Biochemist: The target is the cytotoxic translational repressor of a bacterial toxin-antitoxin stability system: MSYEVKIKKKVARRLKKLPVNVQKLLFLLIEDLKADGPIQKSWSNFSPLGDDIFHCHLNYRYVACWTHRQGEIEIEVYYVGSREKAPY

The starting binder is a nanobody: QLQLVESGGGLVQAGGSLRLSCTASLRVLVAGWFRQGPGKEREFVASIDLVDDRTYYADSVKGRFTISRDNAKNTLYLQMNSLKSEDTAVYYCAKFYPGDNPELLTDARYVEVWGKGTRVTVSS

Structure prediction before any mutation:
Amino acid sequence: MSYEVKIKKKVARRLKKLPVNVQKLLFLLIEDLKADGPIQKSWSNFSPLGDDIFHCHLNYRYVACWTHRQGEIEIEVYYVGSREKAPY
Amino acid sequence: QLQLVESGGGLVQAGGSLRLSCTASLRVLVAGWFRQGPGKEREFVASIDLVDDRTYYADSVKGRFTISRDNAKNTLYLQMNSLKSEDTAVYYCAKFYPGDNPELLTDARYVEVWGKGTRVTVSS
Repeated sequence: MSYEVKIKKKVARRLKKLPVNVQKLLFLLIEDLKADGPIQKSWSNFSPLGDDIFHCHLNYRYVACWTHRQGEIEIEVYYVGSREKAPY
Repeated sequence: QLQLVESGGGLVQAGGSLRLSCTASLRVLVAGWFRQGPGKEREFVASIDLVDDRTYYADSVKGRFTISRDNAKNTLYLQMNSLKSEDTAVYYCAKFYPGDNPELLTDARYVEVWGKGTRVTVSS
């Protein structure tokens, strides 16, 4: 594993309220982020949102957003929620 | 971006067997097969959720078709046995958005990416 993934406190508190299948998908994404880094082309609708900012769709209704500063091992997941309320 | 390439289609006698392959350019979590016969709408055939290996089949193919995978090759298979003339169609590999429940993994509206298709013709 070449990356460390952290989840913002606000996001961590929301995770317990998400559907169980979304929690499983997020877990899989986190393992992929740890193994392969911030570029996740295999995840639906993956795209950069700006410098050091990335997103993908976990399923039809839910998205995840994360940051990664170039050259660092840390990746931070700062949003998991509906795409309608996504901060972008 | 993700591409799905089907192969293995062709002409086969009724009662025969054929194996379709779909190679993905990237890892895929939920995938399956649809088919479209002449003058018909595209219909679900089979799907597999690669997270837990759950499989789903249309009633018309249960017991005759088997969906499987080779994760090392990013390849999905459809083994088709006991073929009938009504199985004649263009078969499409499909990647789904992962769903909240199994019924969503049979619905074309939840397909994110389609392959180009491979033709299967079953002669009597």

Where do they meet?

Structural biologist: Binder L29, Y97 and P98 rest against target W43, Y60 and L25 respectively. Binder R27 and D100 form salt bridges with target D32 and R61, and binder E112 hydrogen-bonds to target S44. However plausible, all structures and outcomes here are computed, not measured.

Biochemist: The first trial is R27N, at the arginine paired with target D32. What would you expect it to do to binding?

Structural biologist: Probably weaken it. The variant cannot be placed reliably on the target, but a short, neutral asparagine presumably cannot replace that salt bridge.

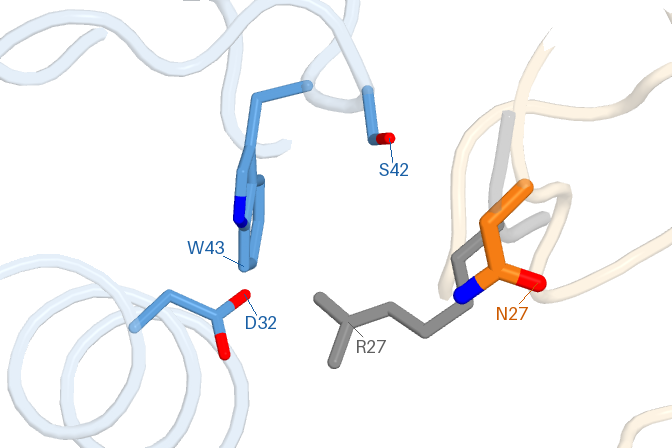
R27N near target D32, S42 and W43, with the old side chain gray, the new one orange and target residues blue. The close-ups each come from a single predicted structure, whose polar contacts are dashed; the description keeps to bonds found in a majority of the models.

Biochemist: Where does R27Y, replacing the same arginine, land relative to the current lead, still the starting design?

Structural biologist: Below it in the predictions, again with an uncertain placement. Tyrosine offers bulk without charge, which suggests that the positive charge matters.

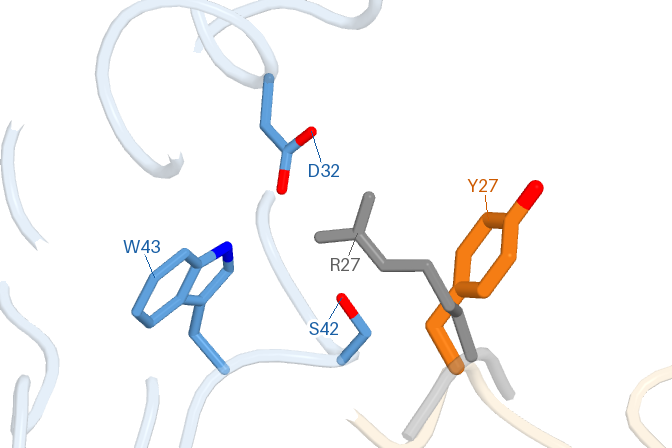
R27Y laid onto the earlier design's pose, near target D32, S42 and W43.

Biochemist: Binder D52 has no consistent target contact. Is complex formation favored or disfavored by D52E?

Structural biologist: Favored, as modelled, so this becomes the current lead. E52 forms a salt bridge with target K24, probably thanks to its extra methylene. Binder V51 also meets target L25, while binder K95 loses a hydrogen bond to the backbone of target S42.

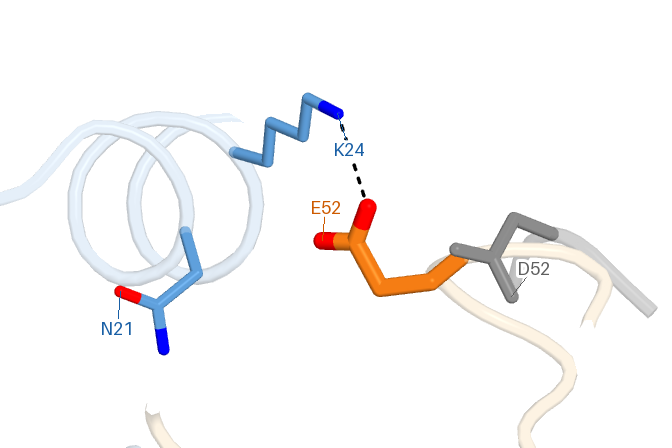
D52E near target N21 and K24, with the old binder laid onto the new pose.

Biochemist: Binder Y97 lies against target S44, N59 and Y60, while binder D107 has no regular partner. Would ordering Y97W+D107S give me a better binder?

Structural biologist: Yes, a better one is predicted, and both replacements carry forward. W97 keeps those contacts and adds target H57, while S107 stays unengaged. The larger ring may cover the patch better, but this trial cannot separate the two replacements.

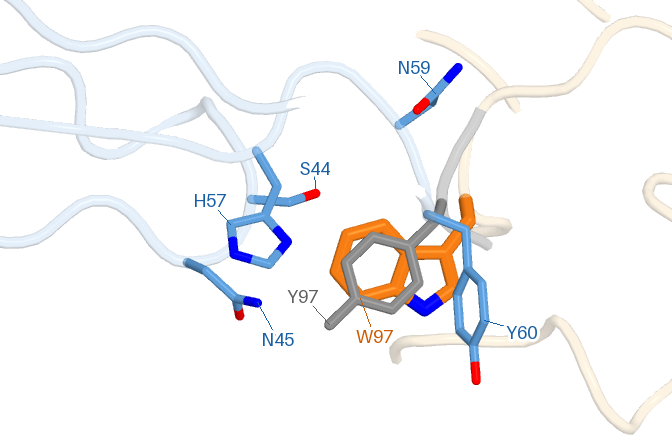
Y97W among target S44, N45, H57, N59 and Y60.

Biochemist: Binder G99 only grazes target N21. Briefly: G99D and binding?

Structural biologist: A large predicted improvement, making this the current lead. D99 still only grazes N21, though binder E52 gains a hydrogen bond to that residue. Its own contacts don't explain the gain; aspartate might shape the loop or complement the site's positive charges.

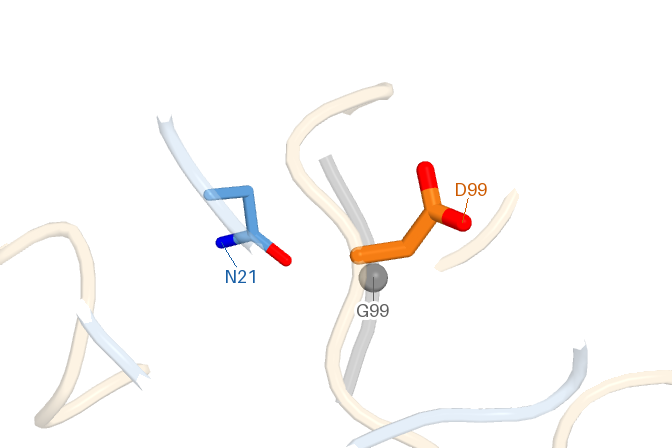
G99D beside target N21.

Biochemist: Binder W97 covers target S44, H57, N59 and Y60, and binder D100 now rests on target N21. Is W97M+D100Y expected to increase affinity?

Structural biologist: No, a large decrease is expected. Both new residues keep those contacts, but binder R27 and E52 lose hydrogen bonds to target S42 and N21, and binder P98 leaves target N59. The interface may shift, and either replacement could be responsible.

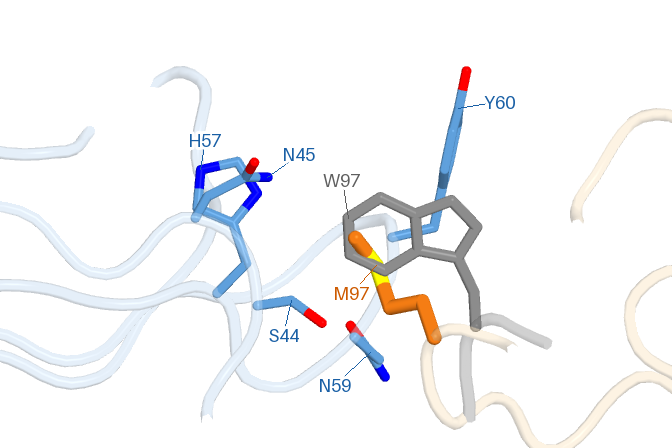
W97M among target S44, N45, H57, N59 and Y60.

Biochemist: Binder P98 sits against target L25 and N59. What should P98Q do to binding strength?

Structural biologist: Probably weaken it. Yet Q98 keeps target L25 and hydrogen-bonds to target S44 and the L58 backbone. Those bonds may not repay the loss of proline's rigidity.

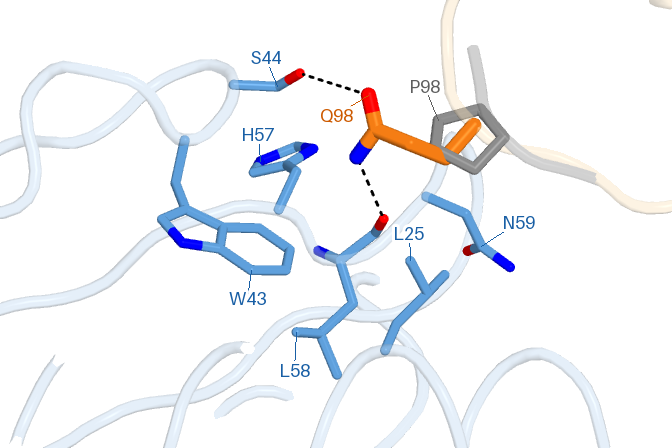
P98Q with target L25, S44, L58 and N59.

Biochemist: W97Y changes the ring spanning target S44, H57, N59 and Y60. Where does it land against the current lead?

Structural biologist: Below it, by prediction. Tyrosine hydrogen-bonds to target N45 but loses H57. With binder S107 retained, this isolates a benefit from tryptophan, probably its broader surface.

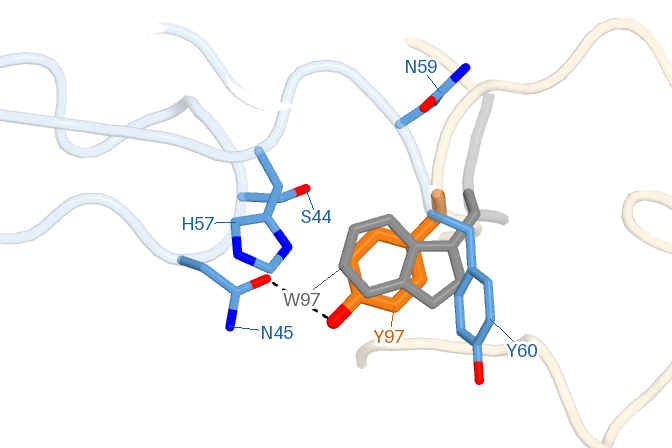
W97Y among target S44, N45, H57, N59 and Y60.

Biochemist: Binder L29 nestles against target L28 and W43. Does L29D favor or disfavor the complex?

Structural biologist: It strongly disfavors it in the model. D29 makes no lasting contact, and binder R27 loses its hydrogen bond to target S42. A carboxylate likely suits this hydrophobic patch poorly.

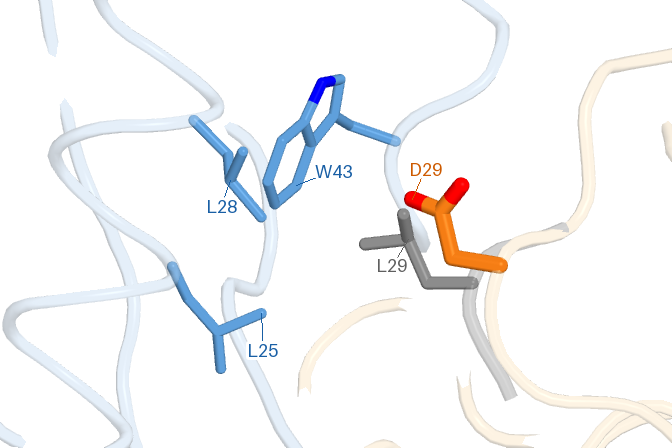
L29D near target L25, L28 and W43.

Biochemist: Binder D100 leans on target N21. Would D100L give me a better binder?

Structural biologist: No, a far worse one is predicted. L100 touches target N21 and L25, but binder V51 loses target K24 and L25, and binder E52 loses its bond to N21. Leucine may displace its neighbors from the surface.

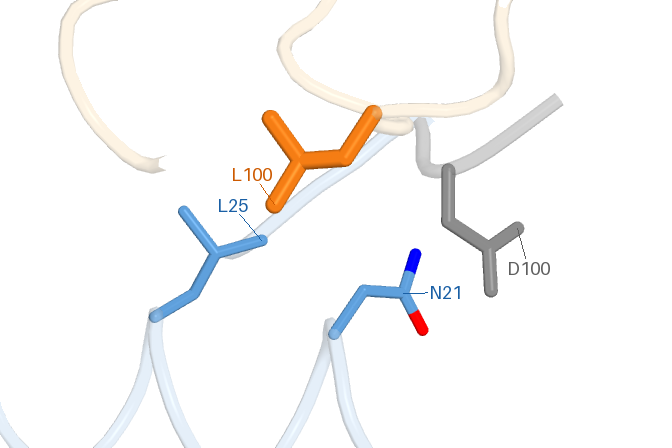
D100L beside target N21 and L25.

Biochemist: Binder L26 touches target S42. In short, L26Y and binding?

Structural biologist: Essentially no predicted effect, so the current lead stays. Y26 touches target K41 as well as S42, while binder R27 loses its bond to S42. The changes may offset each other.

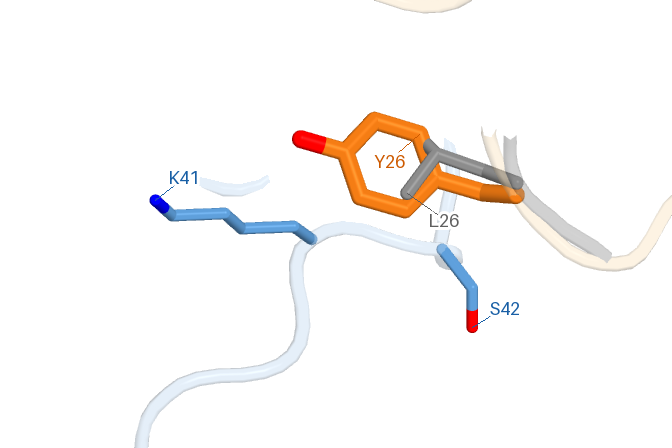
L26Y beside target K41 and S42.

Biochemist: Binder D99 just brushes target N21. Is D99P expected to raise affinity?

Structural biologist: No, a large drop is expected. The P99 backbone hydrogen-bonds to target N21, and binder D100 trades N21 for target N59 and R61. Binder E52 loses its N21 bond, and binder Y110 leaves target Y60. Proline may reshape the loop, besides removing a charge.

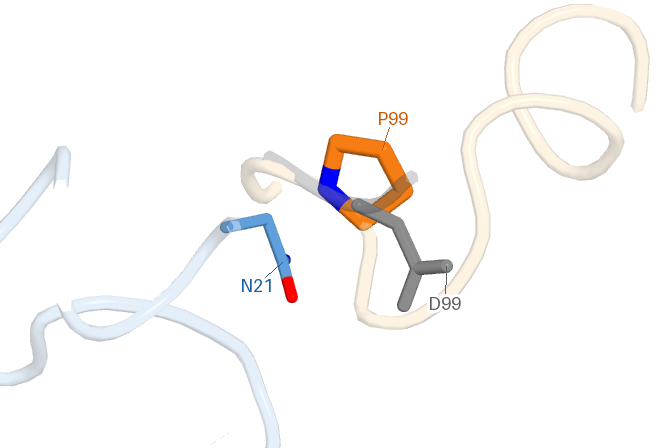
D99P beside target N21.

Biochemist: Binder E52 engages target N21 and K24, and binder P98 meets target L25 and N59. What would you expect from E52Q+P98Y?

Structural biologist: Much weaker predicted binding. No dependable arrangement emerges, so the new contacts are unknown. Lost charge and lost loop rigidity could both contribute.

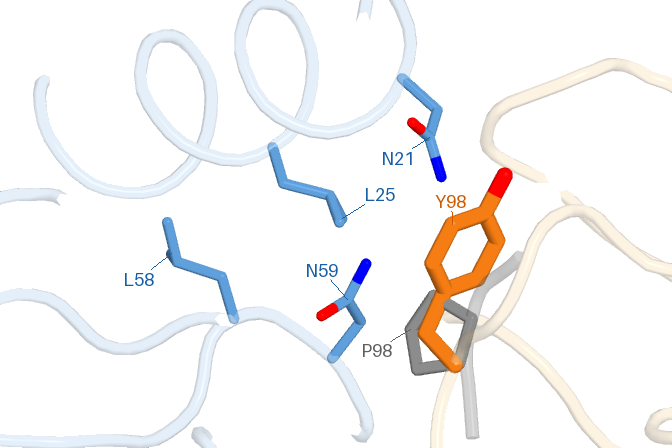
P98Y near target N21, L25, L58 and N59.

Biochemist: E52D shortens the side chain bonded to target N21 and K24. Where does that variant land?

Structural biologist: Far below the current lead, as computed. D52 holds neither partner, and binder V51 loses target K24 and L25. The charge is unchanged, so reach seems to matter.

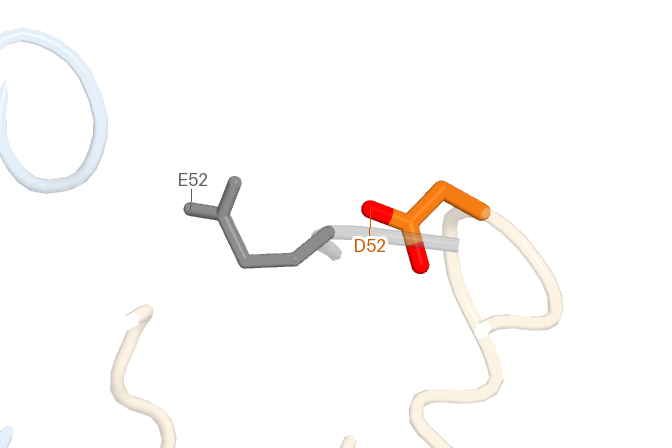
E52D with the old binder laid onto the new pose and no target residues drawn.

Biochemist: Binder E112 hydrogen-bonds to target S44. Is complex formation favored or disfavored by E112G?

Structural biologist: Strongly disfavored, the prediction says. G112 has no stable target contact. The missing bond, the missing charge and a looser backbone may all count.

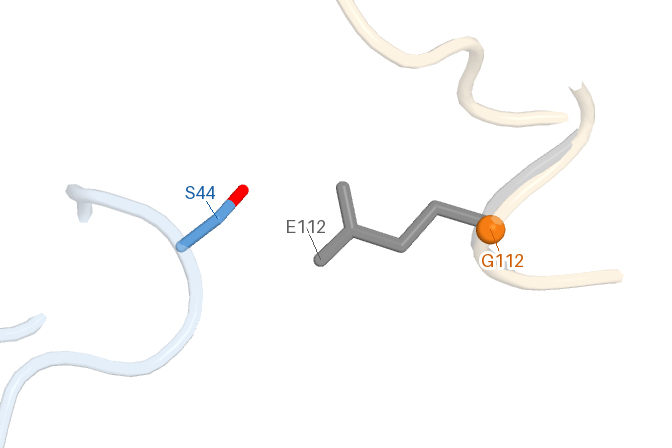
E112G near target S44.

Biochemist: Back to binder E52, partner of target N21 and K24. Would ordering E52Y get me a better binder?

Structural biologist: No, a worse one is expected. Tyrosine lies against both residues without the hydrogen bond or salt bridge. That contact may explain why it costs less than aspartate.

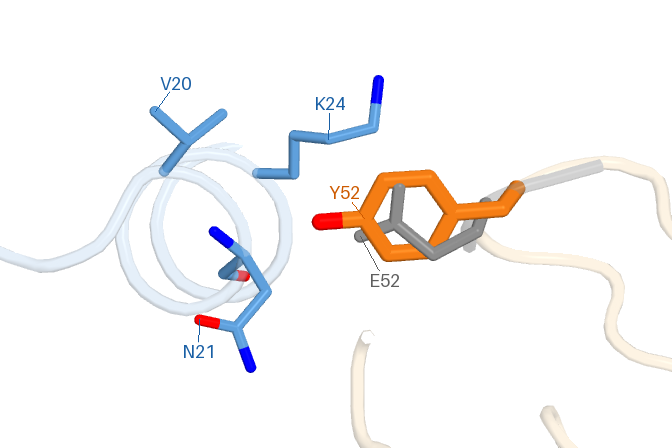
E52Y near target V20, N21 and K24.

Biochemist: Binder D99 skims target N21. Briefly: D99H and binding?

Structural biologist: It greatly impairs predicted binding. H99 skims N21 too, so contacts offer no explanation. Glycine, proline and histidine all trail aspartate, which hints at a role for negative charge.

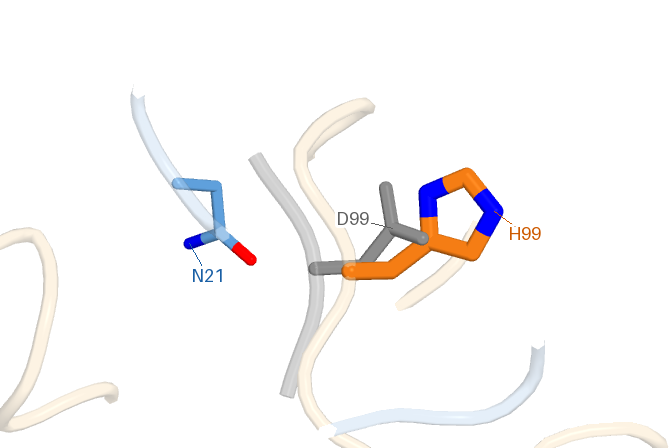
D99H beside target N21.

Biochemist: Is W97E, replacing the ring on target S44, H57, N59 and Y60, expected to increase affinity?

Structural biologist: No, a decrease is expected. E97 keeps target S44 and H57, hydrogen-bonding to the latter, but loses N59 and Y60. As with tyrosine, a new bond apparently cannot make up for reduced coverage.

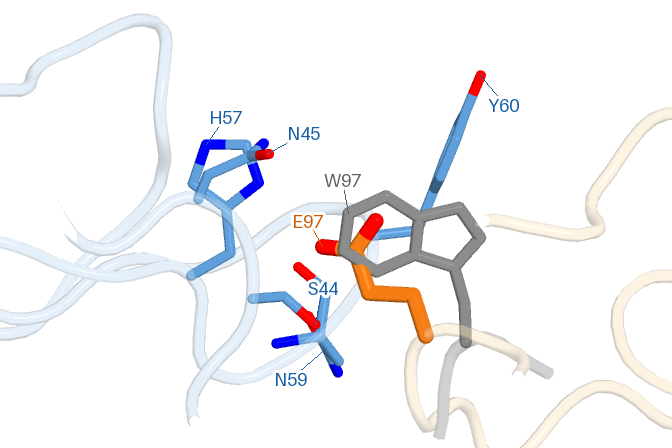
W97E among target S44, N45, H57, N59 and Y60.

Biochemist: Binder E52 bonds to target N21 and K24, and binder E112 to target S44. What would E52Y+E112Q do to binding?

Structural biologist: Probably weaken it greatly. Y52 touches both target partners and bonds to the N21 backbone, and Q112 keeps the S44 bond, while binder R27 loses its bond to target S42. The predicted loss exceeds that of E52Y alone, suggesting that the charge of E112 matters too.

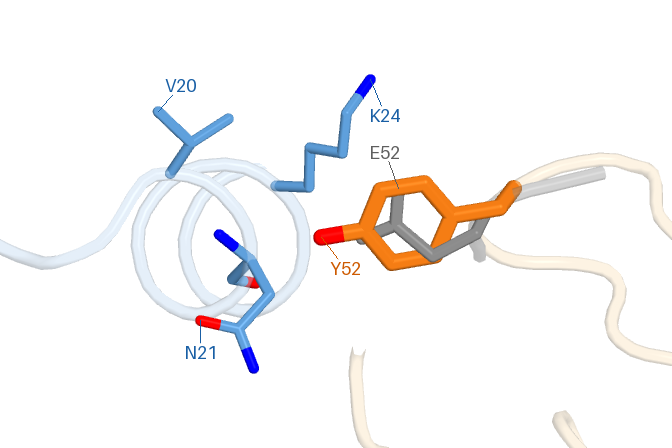
E52Y, from the paired replacement, near target V20, N21 and K24.

Biochemist: Which design ranks best overall?

Structural biologist: The one carrying D52E+Y97W+G99D+D107S, predicted to be far better than the start, with a confidently modelled interface: QLQLVESGGGLVQAGGSLRLSCTASLRVLVAGWFRQGPGKEREFVASIDLVEDRTYYADSVKGRFTISRDNAKNTLYLQMNSLKSEDTAVYYCAKFWPDDNPELLTSARYVEVWGKGTRVTVSS

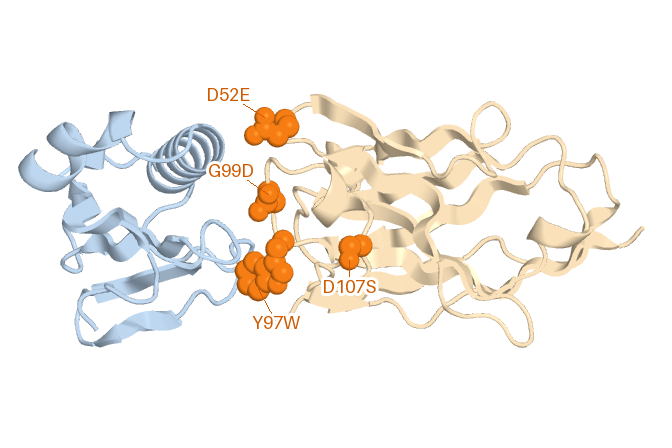
The whole final complex, with the target pale blue, the binder pale orange and side chains that differ from the start as orange spheres.

Biochemist: So what does this target want from a binder?

Structural biologist: The predictions favor hydrophobic contacts supported by well-placed charges. On the binder, that means leucine at 29 against target L28 and W43, a broad tryptophan at 97 across target S44, H57, N59 and Y60, and proline at 98 on target L25. They favor arginine at 27 for target D32, glutamate at 52 long enough to reach target K24 and N21, and glutamate at 112 by target S44. Aspartates at binder 99 and 100 are preferred despite sparse contacts. Binder position 26 tolerates tyrosine, and the contribution of S107 is unresolved.

They argue against neutralizing those charges, shortening binder residue 52, shrinking the ring at 97 or putting an acid at 29. Extra contacts alone, as with P98Q, do not guarantee better predicted binding.